The target was peptidyl-prolyl cis-trans isomerase C from Gammaproteobacteria.

Target sequence: MEIRHILLHTPLLVEPIIKNLEEGADFAQLAQEHSACPSAKDGGKLGNMSEQDFPAEIKEALESAPLGTVVGPIETHHGIHILRKDNRS

Starting minibinder sequence: SRMKELKYVNERMADLIKEKLGGMDGLTADQWFDLMDIFLGVEPKLEEDKSLDEIAEESVNEFIEKMNQ

In silico complex, binder last:
Amino acid sequence: MEIRHILLHTPLLVEPIIKNLEEGADFAQLAQEHSACPSAKDGGKLGNMSEQDFPAEIKEALESAPLGTVVGPIETHHGIHILRKDNRS
Amino acid sequence: SRMKELKYVNERMADLIKEKLGGMDGLTADQWFDLMDIFLGVEPKLEEDKSLDEIAEESVNEFIEKMNQ
Repeated sequence: MEIRHILLHTPLLVEPIIKNLEEGADFAQLAQEHSACPSAKDGGKLGNMSEQDFPAEIKEALESAPLGTVVGPIETHHGIHILRKDNRS
Repeated sequence: SRMKELKYVNERMADLIKEKLGGMDGLTADQWFDLMDIFLGVEPKLEEDKSLDEIAEESVNEFIEKMNQ
């Protein structure tokens, strides 16, 4: 299992990105185009991080979400987080 | 524009991290959140009298110094 992540600096991008995801857009491509996180060039992959490594609000949302389900938006001091749990291949 | 400048600096920082550290796969969770804080701090720096390359280099060096505490 891998976690992909989009970090947004502005709430103005939240609705367009969620709408694109609902329409079947590639999560990794949206991360490359819009994410402010260092992982953006890697399609939002967070390497070896697991659900347990996230702040409580994000951790709880990730733990309850099925694979392939978009999690968020969730706001922290870093910005607005949109995540998804993926199979490794 | 401000958004294009921010995107350039963020991409330059990611490239520098790959060059200096071999990428981000080896980072601990704490180091990941420290790096996100460094990236968060870039936007205010765009108002300083510094080139975008200088801002990217200084920000990555700041992160590396924090890793070496």

All structures and binding outcomes described here were computed predictions, not measurements.

The first variant, L6->I, had about the same predicted affinity as the starting design, which remained the reference, the best design so far. Neither side chain at this helix 1 position made lasting contact with the target.

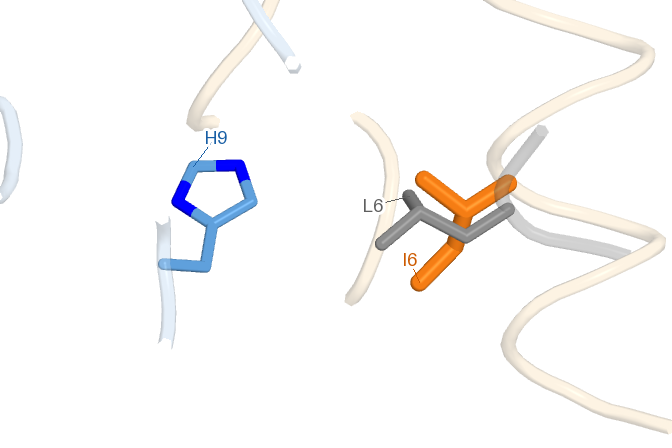
L6->I, with the old side chain in gray, the new one in orange and target H9 in blue. Each close-up shows one of several predicted models, with close polar atoms joined by dashes; the text counts only contacts that most of the models share.

A29->R, in helix 2, lowered predicted affinity. Alanine had rested against target D53, but the arginine variant could not be placed reliably. Its bulk may have outweighed any attraction to the aspartate.

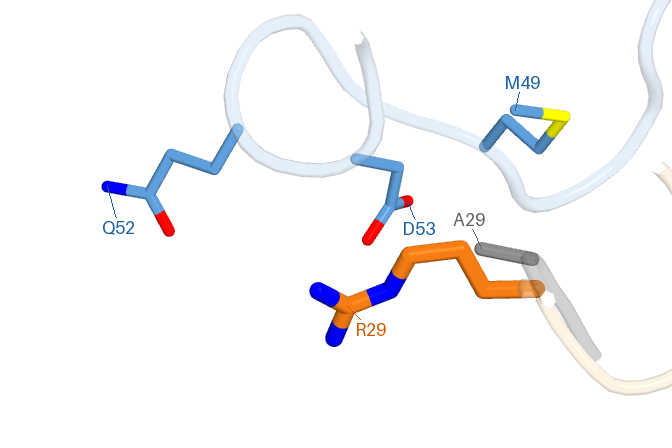
A29->R with target M49, Q52 and D53.

With E11->Y, in helix 1, predicted affinity was much higher. Glutamate had only grazed target K41, whereas tyrosine lay against target A40 and K41 and hydrogen-bonded to the backbone of Q32. Binder K7 gained a salt bridge to target E33, and binder N10 gained hydrogen bonds to the target backbone at S35 and C37, although binder M24 and W32 left target P38. The ring and its hydroxyl probably helped seat helix 1 on the target. This variant became the reference.

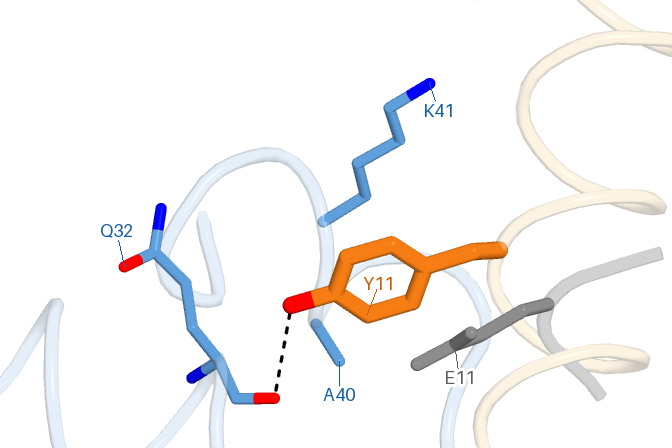
E11->Y with target Q32, A40 and K41.

W32->Q, in helix 2, gave much lower predicted affinity. Tryptophan had covered target C37, S39, L46 and M49 and hydrogen-bonded to the L46 backbone. Glutamine retained only M49, suggesting that a smaller polar group could not replace the broad indole ring.

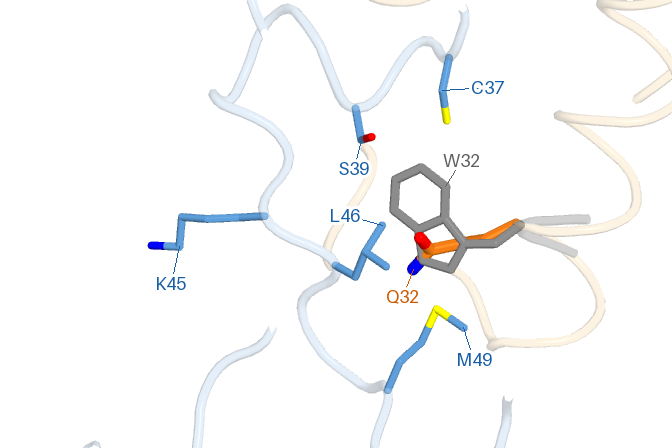
W32->Q with target C37, S39, L46 and M49.

Predicted affinity was essentially unchanged by K4->R, and lysine was kept. The mutation preserved the charge at a helix 1 position where neither residue engaged the target consistently.

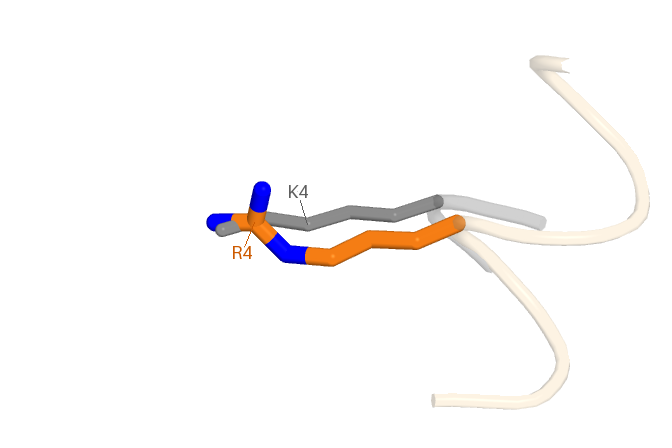
K4->R, with no target residue near enough to be drawn.

N10->H, in helix 1, lowered predicted affinity sharply. Asparagine had hydrogen-bonded to the backbone of target S35 and C37 and touched P38, while histidine met only A36. The salt bridge from binder K7 to target E33 also disappeared. The larger ring may have fitted poorly so close to the target backbone.

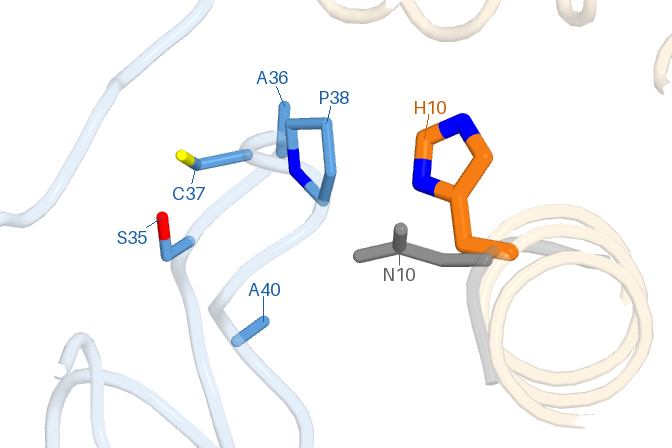
N10->H with target S35, A36, C37 and P38.

For A29->Q, predicted affinity was much lower. The reference alanine sat against target M49 and D53, and glutamine yielded no dependable bound arrangement. As with arginine, lack of room was a plausible cause.

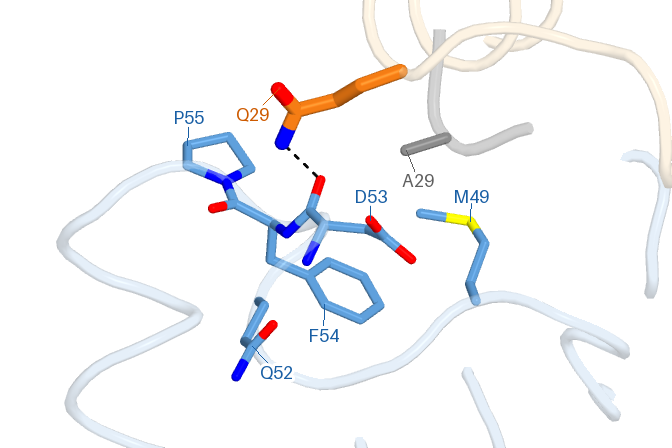
A29->Q with target M49, D53, F54 and P55.

F39->L, in helix 2, left predicted affinity about level and was not retained. Phenylalanine had touched target A36, and leucine met C37 and P38 instead. Gains elsewhere, including binder M24 against target P38, may have been offset by losses such as the backbone hydrogen bonding between binder D25 and target N48.

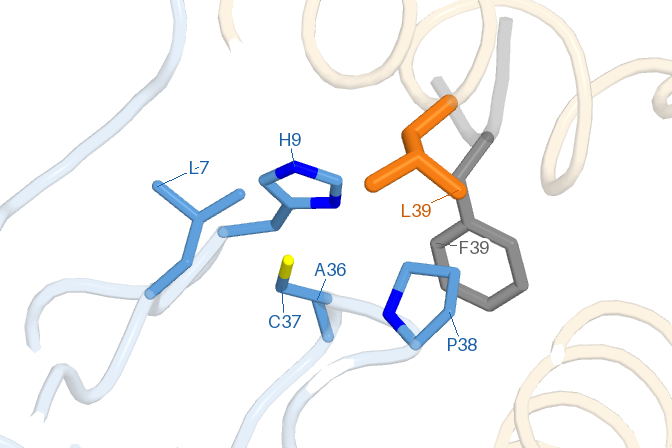
F39->L with target A36, C37 and P38.

A14->L, in helix 1, produced a large drop in predicted affinity. Alanine had nestled against target P38 and K41, and the leucine variant had no well-defined placement. The space there probably suited little more than a methyl group.

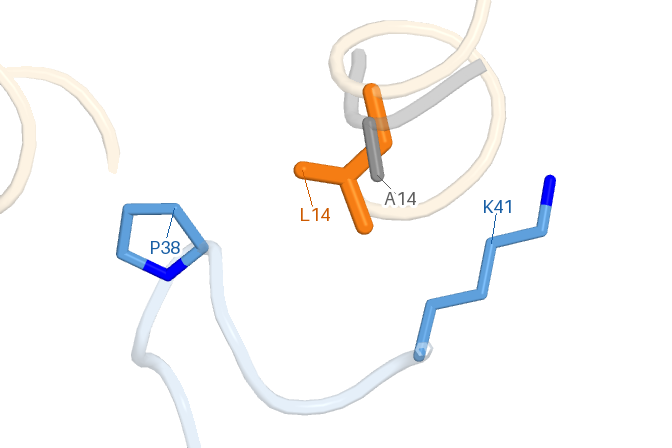
A14->L with target P38 and K41.

Predicted affinity was far lower with A29->Y. Tyrosine kept alanine's contacts with target M49 and D53 and added F54 and P55, but binder W32 lost its hydrogen bond to target L46, and binder K7 its salt bridge to target E33. Accommodating the ring apparently disturbed the wider interface, despite the extra local contact.

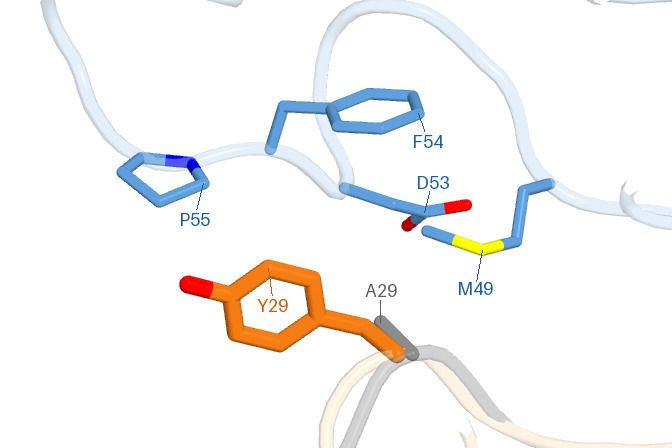
A29->Y with target M49, D53, F54 and P55.

M36->V, in helix 2, gave much lower predicted affinity. Methionine had reached target H5, L7, C37 and H78, and valine fell short of H5. Binder D37 also lost its hydrogen bond to target H77. A short, branched side chain seemed unable to fill this site.

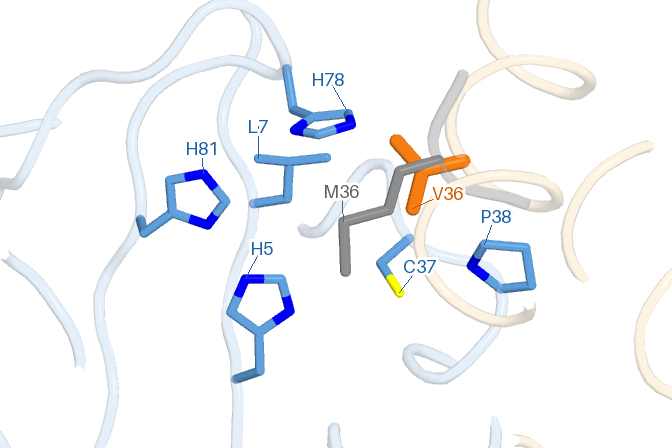
M36->V with target H5, L7, C37 and H78.

After D15->Y, in helix 1, predicted affinity fell steeply. Aspartate had lain against target K41 in a salt bridge, and no reliable complex emerged with tyrosine. Either the lost charge pairing or the added bulk could have been responsible.

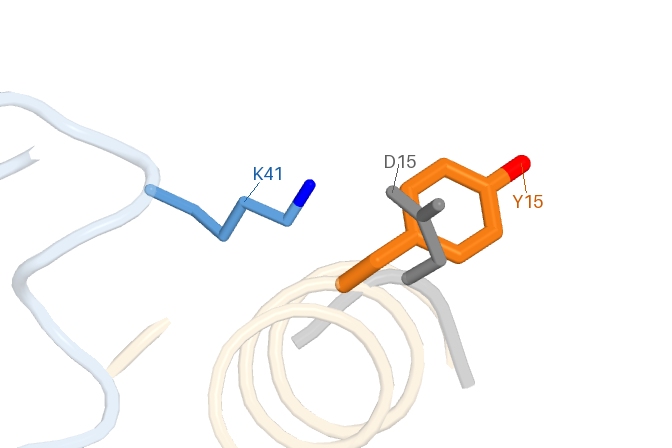
D15->Y with target K41.

F39->M raised predicted affinity. The side chain exchanged target A36 for P38, while binder M24 gained target P38 and binder L40 gained target H78, and binder D25 lost its hydrogen bonding to target N48. Flexible methionine may have fitted the proline surface better, although leucine had caused similar shifts without benefit, so contacts alone did not explain the gain. The reference now carried E11->Y + F39->M.

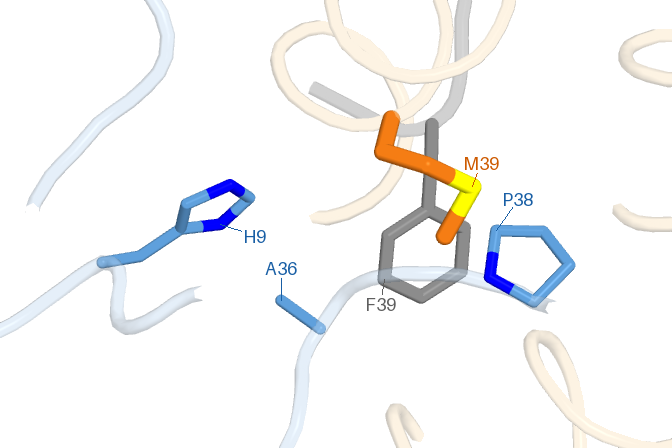
F39->M with target H9, A36 and P38.

Against this reference, N10->M had lower predicted affinity. Methionine replaced asparagine's hydrogen bonds to the target backbone with packing across S35, A36, C37, P38 and A40. The broader contact did not account for the decline, but methionine, like histidine, may have been too large here.

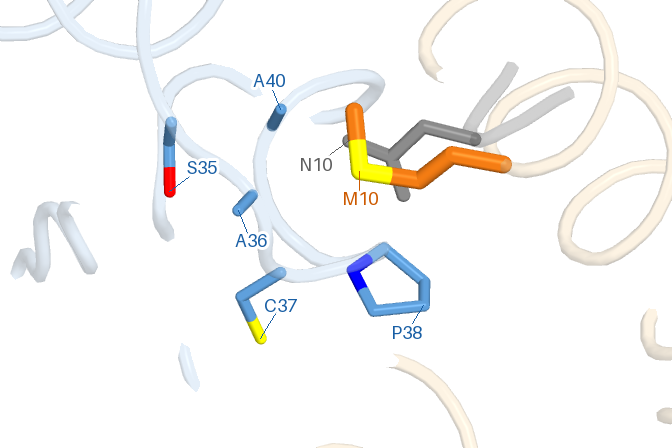
N10->M with target S35, A36, C37, P38 and A40.

F33->I, in helix 2, lowered predicted affinity greatly. Phenylalanine had spanned target M49, F54, P55 and H78, whereas isoleucine merely brushed H78. Binder M36 also lost target H5 and C37. This largely nonpolar patch appeared to need the reach and flat face of the ring, beyond hydrophobicity alone.

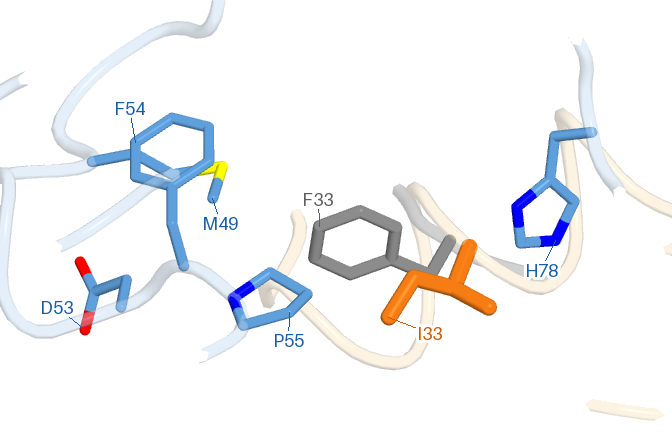
F33->I with target M49, F54, P55 and H78.

With M36->I, predicted affinity was much lower. Isoleucine kept target C37 and H78 but gave up H5 and L7, and binder F33 lost target F54. Together with the valine result, this pointed to a need for methionine's long, unbranched chain.

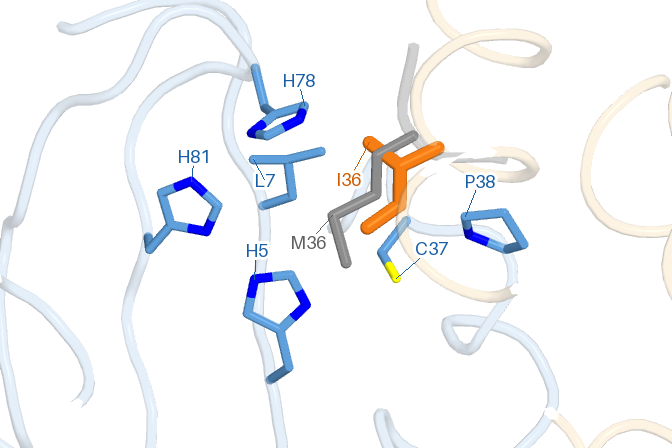
M36->I with target H5, L7, C37 and H78.

N10->V gave higher predicted affinity and was carried forward. Valine touched target A36 in place of asparagine's hydrogen bonds to the S35 and C37 backbone. Elsewhere, binder M3 met target L13, binder M13 met target P38, and binder E43 hydrogen-bonded to target H9, while binder Y11 lost target A40 and binder M36 lost target C37. Asparagine's hydrogen bonds were thus dispensable in the model, and compact valine may have let the helices settle where histidine and methionine had not.

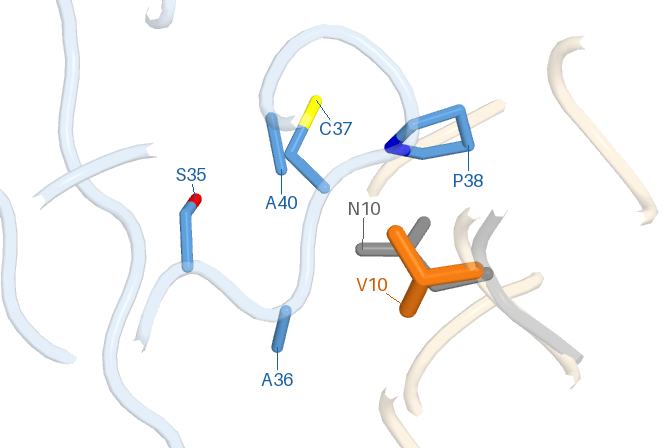
N10->V with target S35, A36 and C37.

The best design overall was N10->V + E11->Y + F39->M, with a confidently modeled interface and much higher predicted affinity than the starting design.

Final sequence: SRMKELKYVVYRMADLIKEKLGGMDGLTADQWFDLMDIMLGVEPKLEEDKSLDEIAEESVNEFIEKMNQ

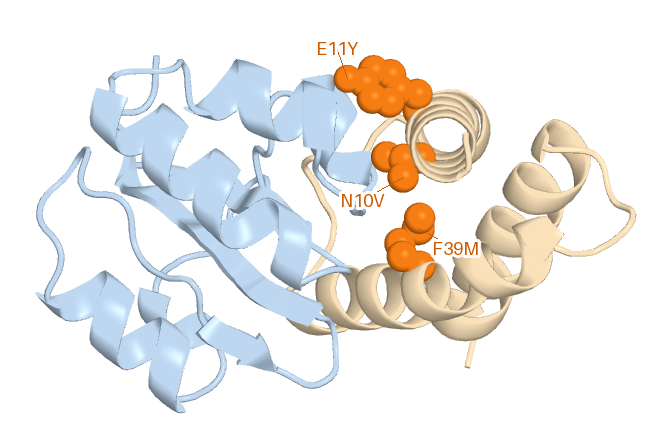
The final complex, with the target in pale blue, the binder in pale orange and the side chains that differ from the start as orange spheres.

The predictions favored a binder that engaged this target with both helices. On helix 2, they favored tryptophan at 32 against target C37, S39, L46 and M49, phenylalanine at 33 over target M49, F54, P55 and H78, methionine at 36 reaching target H5 and L7, and methionine at 39 beside target P38. On helix 1, they favored compact valine at 10 against target A36, tyrosine at 11 against target Q32 and K41, and aspartate at 15 paired with target K41. Binder positions 14 and 29 did best as alanine, while 4 and 6 tolerated conservative mutations. The predictions argued against enlarging those alanines, placing bulky residues at 10 or 15, removing the aromatic rings at 32 and 33, or putting a shorter, β-branched side chain at 36.